# A nanobody against a Pseudoxanthomonas DUF4019 protein

Near the end of the target chain, an arginine extends from a strand and meets two of the starting nanobody's loops. The target is a DUF4019 domain-containing protein from an unclassified Pseudoxanthomonas, possibly just one domain of it. All structures and binding outcomes here are computed predictions, not laboratory measurements.

Target: MAAMRFIKAIERGQHGVLWDAASDAIRTSTPRDLFISSLAHRHHVLGRGLGRRWTAVRVDQPVRADRLPGTYALLEFSVSFGEGARHREMVTLRREEQGIWRLAGYGIRAA

Starting nanobody: QVQLQESGGGLVQAGGSLRLSCAASGNTSGIYIMGWYRQAPGKEREFVAAITYYGLTGYADSVKGRFTISRDNAKNTVYLQMNSLKPEDTAVYYCASDINFYWGQGTQVTVSS

The predicted pose of the binder on its target:
């Protein structure tokens, strides 16, 4: 699953490689240094996820002025970090011209 | 289900100041990153500033030293203090949460010469 590949790269600290391979939805909206430092900070604070479970998927084609057009998938996971409460982790992917799904967004929330 | 609402836009003379606010509502606990983007007519959307939950900030070169981003985690609100405004700052300013995840409706900033 592409979303798990991106999450694993985040946890391995491969944040620059992730930005380089991300959808234009990210690469045109989020500076590389900010992307890298934000994910590095998340990793430092939260660490590696444990017991990650895929909980939802939704695919749509939003027509919104605030988003690059295309087909998007939202994948949600339940995950814990250390001995703490479970968090909702979210990955958005965008289908690119070659039919390849690329990282288009990432979010995390407290349980 | 996060909704972002920008406010504080308006018309201002060159050299003036404005303060934008973006209030997040809904399931907003622990939003990691919030930021500001802008789009002028006929141009692509561009990054302005962002701030993490823990206070790490980043700015576009074109606004560095003139704009200051801050946030109040208790209110899930992010602010953009815009000083020394130029006509080139004229745009619709959008608030965003996380990395390209939720977007607001936008607020118009117009800087007249």
């Amino acid at each position: 699953m592409a979303a798990m590949r991106f999450i694993k790269a985040i946890e391995r600290g491969q944040h620059g490689v992730l930005w380089d391979a991300a959808s234009d939805a990210i690469r045109t909206s989020t500076p590389r240094d900010l992307f890298i430092s934000s994910l590095a900070h998340r990793h430092h604070v939260l660490g590696r996820g444990l017991g990650r479970r895929w909980t939802a998927v939704r695919v749509d084609q939003p027509v919104r002025a605030d988003r690059l057009p295309g087909t998007y998938a939202l994948l949600e996971f339940s995950v814990s970090f250390g001995e703490g409460a479970r968090h909702r982790e979210m990955v958005t992917l965008r289908r690119e011209e070659q039919g390849i799904w690329r990282l288009a967004g990432y979010g995390i929330r407290a349980a | 289900q996060v909704q972002l609402q920008e406010s504080g836009g308006g018309l201002v003379q060159a050299g003036g100041s404005l303060r934008l606010s973006c209030a997040a509502s809904g399931n907003t606990s622990g939003i990691y990153i919030m930021g500001w983007y802008r789009q002028a007519p006929g141009k692509e959307r561009e990054f302005v500033a962002a701030i993490t939950y823990y206070g790490l900030t980043g700015y576009a070169d074109s606004v560095k030293g003139r704009f200051t981003i801050s946030r109040d985690n208790a209110k899930n609100t992010v602010y953009l203090q815009m000083n020394s405004l130029k006509p080139e700052d004229t745009a619709v300013y959008y608030c965003a949460s996380d990395i390209n995840f939720y977007w607001g409706q936008g607020t118009q900033v117009t800087v007249s010469s």

That arginine is target R109. Numbering is sequential along each chain and follows no antibody scheme. Each design mutates the nanobody and is compared with the parent sequence, the best so far, which changes only where stated.

## The strands and the neighbouring helix

Binder S29 in CDR1 grazes target R109 and A110, while F101 in CDR3 rests on target L74 and M90. With S29E and F101Y, would the model expect a firmer hold?

Result: No, a less firm one. No reliable pose emerges. The added charge or the hydroxyl near hydrophobic residues could be responsible, but the pair cannot be separated.

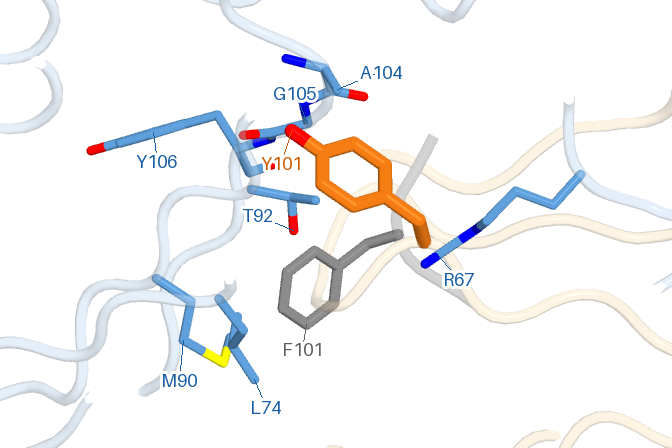
F101Y is overlaid on the earlier pose near target L74 and M90, with the old side chain gray, the new one orange and target residues blue. Here and below, any dashes link polar atoms that lie close in one sampled model; some don't hold up in repeat predictions, and the text doesn't count them.

Binder Y32 in CDR1 lies against target helix residues S38, H41 and R42. Say we introduce Y32P: gain, loss or no real change in predicted binding?

Result: A predicted loss, with no convincing placement. Proline removes the aromatic surface and restricts the backbone, either of which could unsettle CDR1.

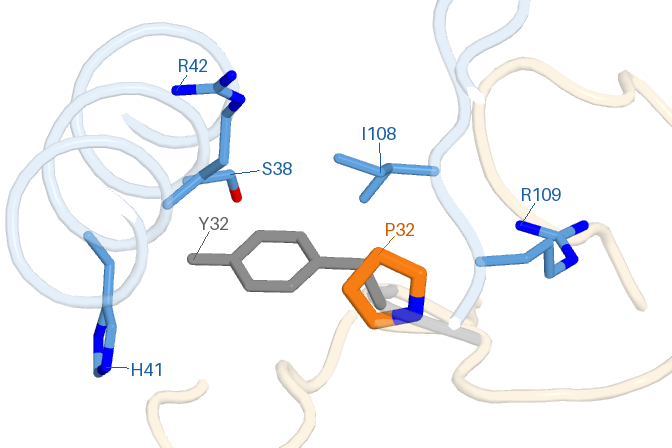
Y32P is overlaid on the earlier pose beside target S38, H41 and R42.

Binder F101 still contacts target L74 and M90. Is the F101I variant predicted to be a stronger binder?

Result: Yes, stronger in the model, and F101I joins the parent sequence. I101 sits against target G105 and Y106. Binder G30 and Y32 gain backbone hydrogen bonds with target A110 and I108, and binder N27 bonds to target R88, though some helix contacts disappear. The smaller, branched side chain may let the loops settle closer to the strand.

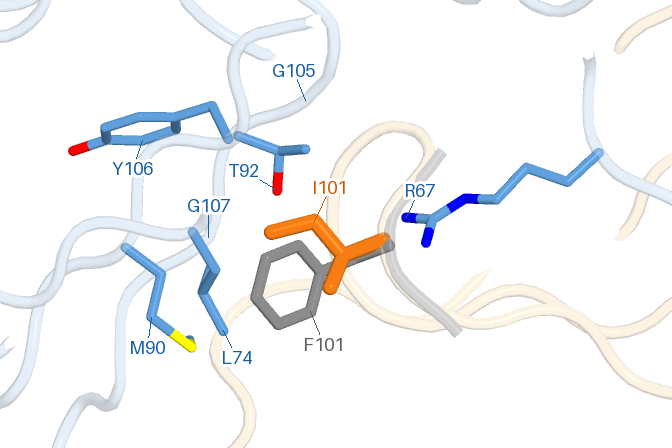
F101I is shown with target L74, M90, G105 and Y106.

## Around target R109

Binder Y102 in CDR3 only brushes target R109. Consider Y102N: does it raise, lower or preserve predicted binding?

Result: It lowers predicted binding and leaves the pose uncertain. So faint a contact does not explain this, although the ring might support the loop's shape.

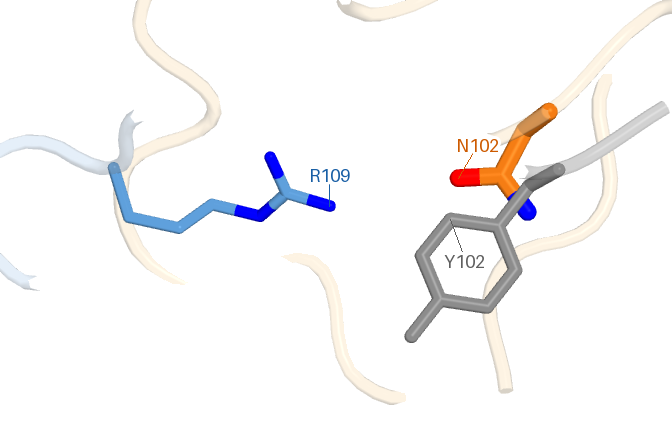
Y102N is shown beside target R109.

In CDR1, binder I31 leans on target R109 and I33 just reaches target S38. Would I31W with I33Y give a firmer modelled hold?

Result: No, the modelled hold is less firm. W31 keeps the R109 contact, Y33 presses on S38, and binder S97 bonds to R109. However, binder N27 loses its bond to target R88, and binder Y53 and Y54 leave target A110. The added bulk may displace the loops, though neither ring is tested alone.

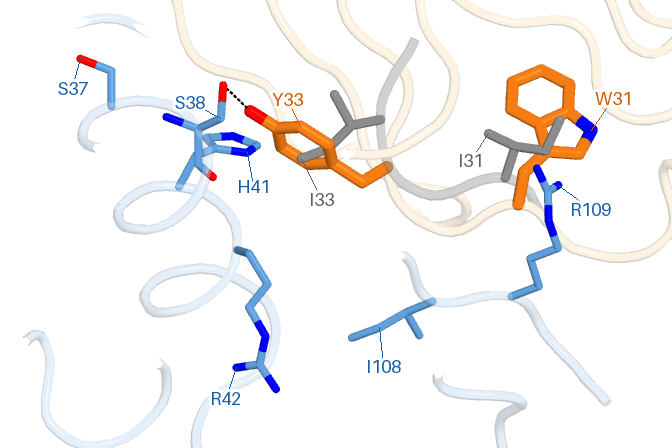
I31W and I33Y are shown with target S38 and R109.

Binder S97 in CDR3 makes only glancing contact with target R109. Say we introduce S97E: gain, loss or no real change in predicted binding?

Result: A predicted loss. E97 forms a salt bridge with R109, and binder D98 gains one with target R42. Yet all three hydrogen bonds that arrived with F101I vanish. The new charge pairs apparently fail to repay the disruption to CDR1.

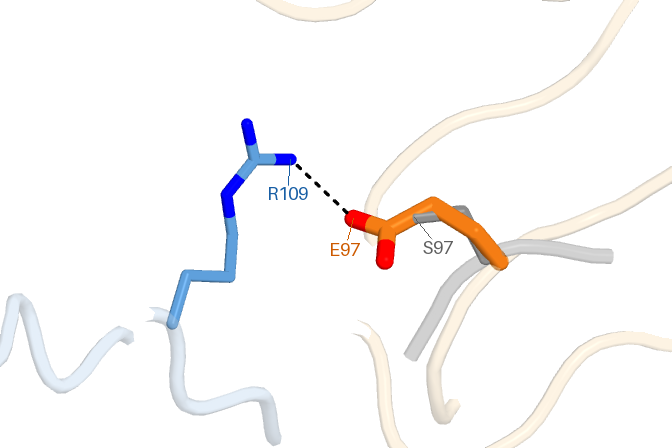
S97E is shown beside target R109.

## The tip of CDR3

Binder N100 hydrogen-bonds to the backbone of target A25 and A104. Is the N100I variant predicted to be a stronger binder?

Result: No, it is predicted to be much weaker, with no dependable pose. Isoleucine's side chain cannot make hydrogen bonds, so the loop probably loses an anchor.

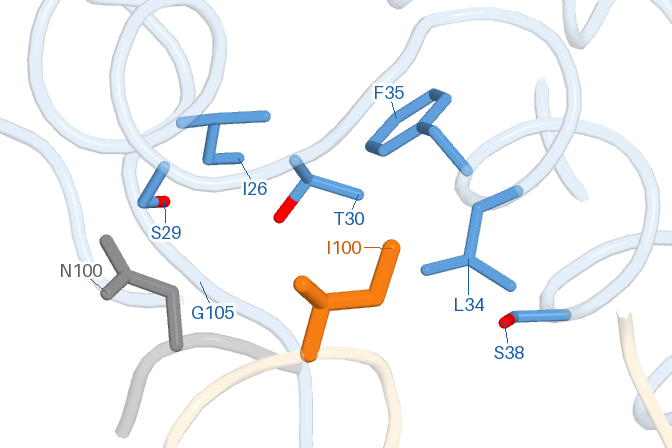
N100I is shown among target I26, S29, T30 and F35.

Beside N100, with its bonds to target A25 and A104, binder I101 contacts target G105 and Y106. Consider N100L with I101M: does the pair raise, lower or preserve predicted binding?

Result: It sharply lowers predicted binding, and the model finds no settled complex. Losing the asparagine amide again is a plausible cause. The effect of I101M alone remains unknown.

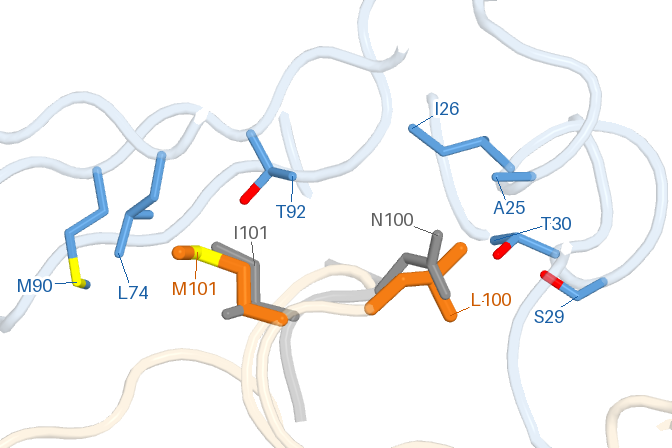
N100L and I101M are shown with target A25, I26, L74 and M90.

## The end of the target chain

Binder G30 in CDR1 shares a backbone hydrogen bond with target A110. With G30I, would the model expect a firmer hold?

Result: Yes, a much firmer predicted hold, and G30I enters the parent sequence. The pose shifts, and I30 nestles among target R42, L46, H87, I108 and R109, with a backbone bond to I108. Binder N27 trades target R88 for the A110 backbone, and binder V2 reaches R109. Isoleucine probably fills space between helix and strand that glycine leaves empty.

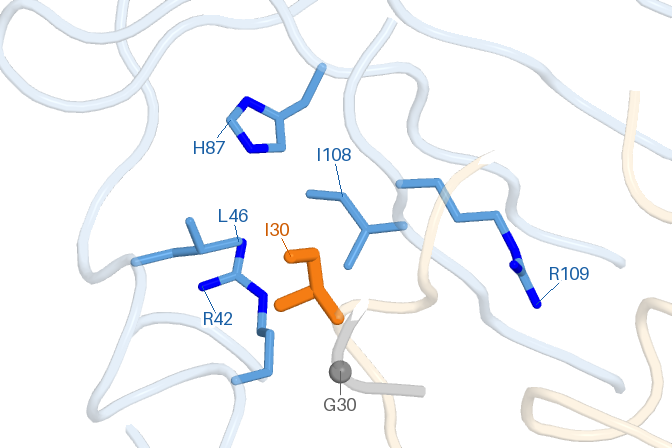
G30I is shown near target R42, L46, H87, I108 and R109, with the old binder overlaid on the new pose.

Binder Y102 now lies against target M90 and R109. Say we introduce Y102W: gain, loss or no real change in predicted binding?

Result: A predicted loss. W102 keeps both partners, but binder I30 leaves target R42 and binder T52 leaves target S37. The larger ring may nudge the nanobody out of position. Both replacements tried here fare worse than tyrosine.

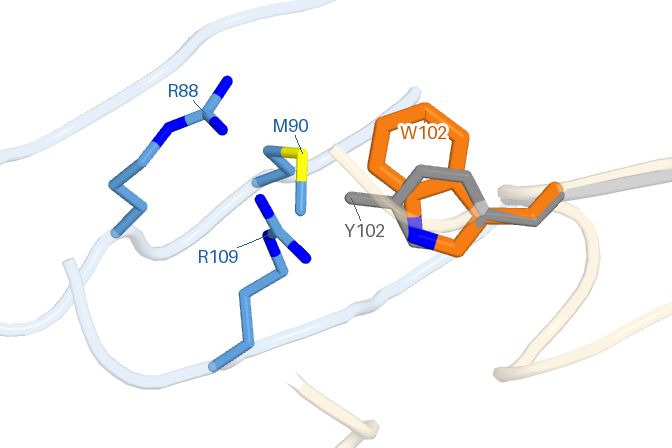
Y102W is shown with target R88, M90 and R109.

Binder N27 in CDR1 hydrogen-bonds with target R109 and A110, while Y53 in CDR2 touches target H41. Is the variant with N27K and Y53K predicted to be a stronger binder?

Result: No, it is far weaker in the model. Neither lysine finds a lasting partner, and binder I30 loses target R42 and L46, despite some new CDR1 contacts. Positive charges may suit this arginine-rich surface poorly, but their separate effects are unknown.

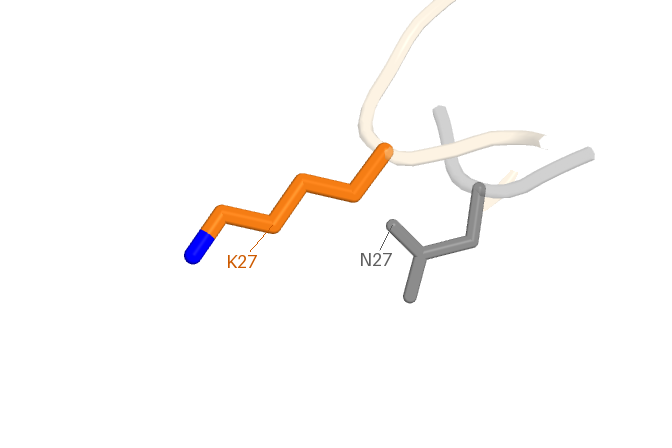
N27K is shown with the old binder overlaid on the new pose, and no target residue lies close enough to be drawn.

Binder D98 in CDR3 rests on target G107 and forms a salt bridge with target R109. Consider D98V: does it raise, lower or preserve predicted binding?

Result: It greatly lowers predicted binding, leaving no trustworthy pose. Valine cannot pair with the arginine's charge, which suggests that this salt bridge helps position CDR3.

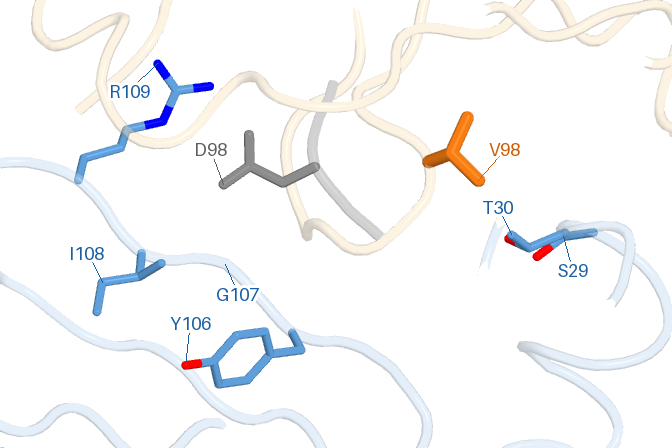
D98V is overlaid on the earlier pose near target G107 and R109.

## Along the helix

Binder G58 in CDR2 skims target L34. With G58S, would the model expect a firmer hold?

Result: No, the predicted hold is much less firm. S58 gains contact with L34, but binder T52 and Y54 lose their hydrogen bonds to target S37 and H41. Even a small side chain may push CDR2 away, or the loop may need glycine's flexibility.

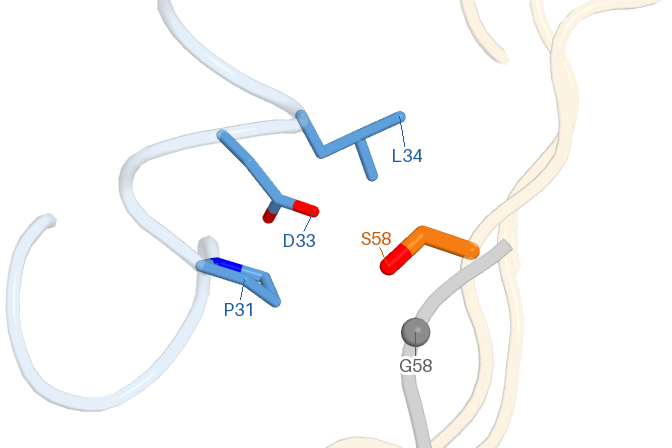
G58S is shown with target P31, D33 and L34.

Binder Y32 touches target H41. Binder I99 in CDR3 sits among target I26, F35 and L39 and shares a backbone bond with target Y106. Say we introduce Y32F and I99H: gain, loss or no real change in predicted binding?

Result: A large predicted loss. F32 extends its contacts to target R42, L46 and I108, but H99 touches only target F35 and G105, without the Y106 bond. Binder N27 also loses its bonds. A polar ring in a hydrophobic pocket is the likelier cause, though neither mutation is isolated.

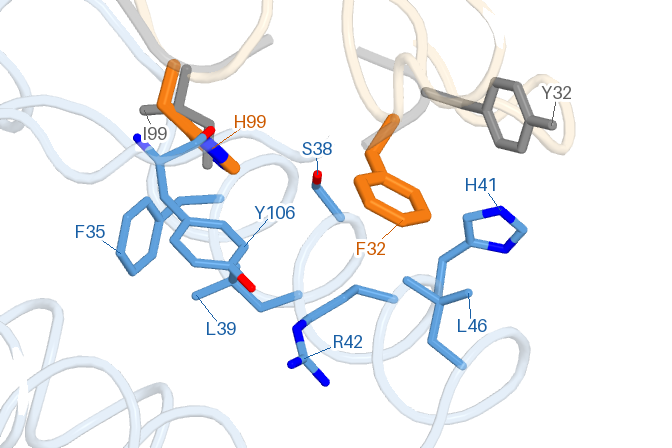
Y32F and I99H are shown with target F35, L39, H41 and Y106.

Binder I33 contacts target L34 and S38, while Y54 in CDR2 both touches and hydrogen-bonds to target H41. Is the variant with I33L and Y54D predicted to be a stronger binder?

Result: Yes, stronger in the model, and both mutations pass into the parent sequence. L33 retains only L34, and D54 touches H41 without the hydrogen bond. Binder S29 bonds to target A110, and binder I30 moves from target R42 and L46 to V45. An acid may suit this basic region, but the contacts give no clear explanation and neither mutation can take sole credit.

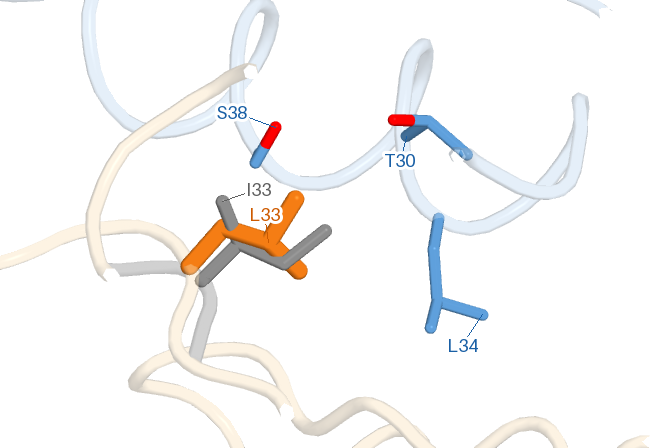
I33L is shown with target T30, L34 and S38.

Binder I99 still occupies the pocket of target I26, F35 and L39, with its backbone bonded to target Y106. Consider I99K: does it raise, lower or preserve predicted binding?

Result: It lowers predicted binding steeply, and no credible pose remains. Burying a charge among hydrophobic residues is probably costly, consistent with the design containing histidine here.

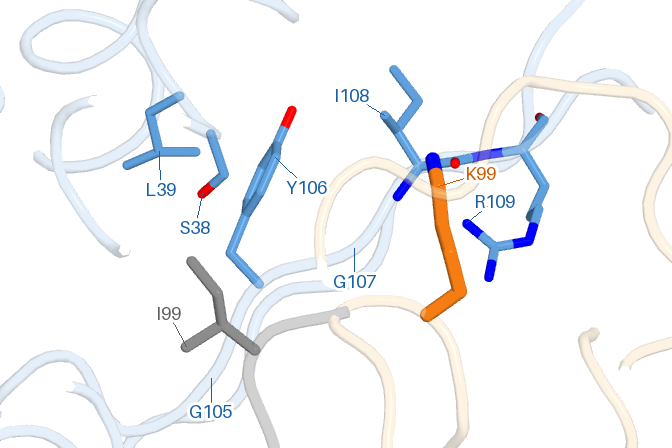
I99K is overlaid on the earlier pose near target L39, G105 and Y106.

Binder I30 now rests on target V45. With I30W, would the model expect a firmer hold?

Result: No, a less firm predicted hold. W30 spreads over target H41, V45 and L46, and its backbone bonds to target R109. Meanwhile binder S29, Y32 and T52 lose contact with target A110, R42 and L34, respectively. Tryptophan may be too bulky for its neighbours to stay seated.

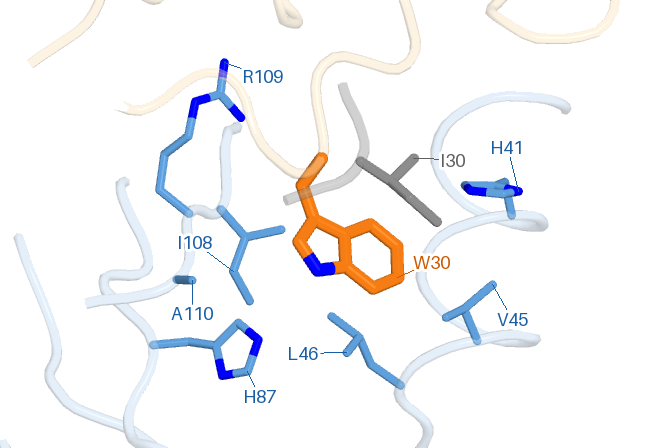
I30W is shown with target H41, V45, L46 and R109.

## The whole interface

The best design carries G30I, I33L, Y54D and F101I. It is predicted to bind far better than the starting nanobody, and the model is confident of its interface.

Final nanobody: QVQLQESGGGLVQAGGSLRLSCAASGNTSIIYLMGWYRQAPGKEREFVAAITYDGLTGYADSVKGRFTISRDNAKNTVYLQMNSLKPEDTAVYYCASDINIYWGQGTQVTVSS

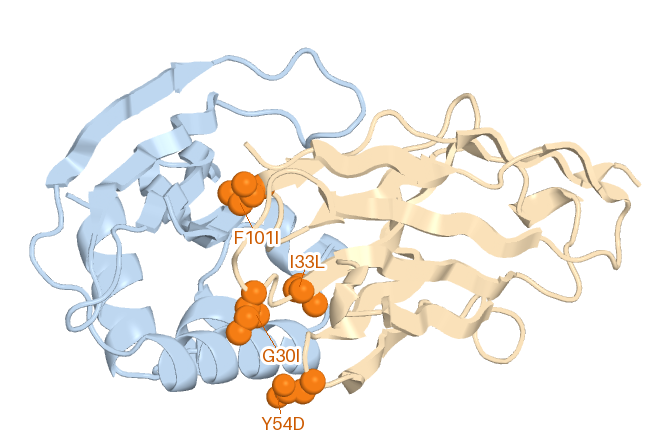
The final complex shows the target in pale blue and the binder in pale orange, with side chains that differ from the start as orange spheres.

The predictions favor a CDR3 with distinct chemistry at each position: acidic D98 for target R109, hydrophobic I99 for the target's I26, F35 and L39 pocket, and the N100 amide for the backbone of target A25 and A104. Next to these, they prefer isoleucine to phenylalanine at binder position 101, and tyrosine at 102 against target M90 and R109.

Along the helix, they favor a medium-sized hydrophobic side chain at binder position 30, tyrosine over proline at 32 and glycine at 58. Binder L33 and D54 are supported only as a pair.

The predictions disfavor polar or charged residues at binder position 99, hydrophobic replacements at 98 and 100, a second acid at 97, and tryptophan at 30 or 102. Across these designs, a new local contact often fails to improve predicted binding when neighbouring loops lose theirs.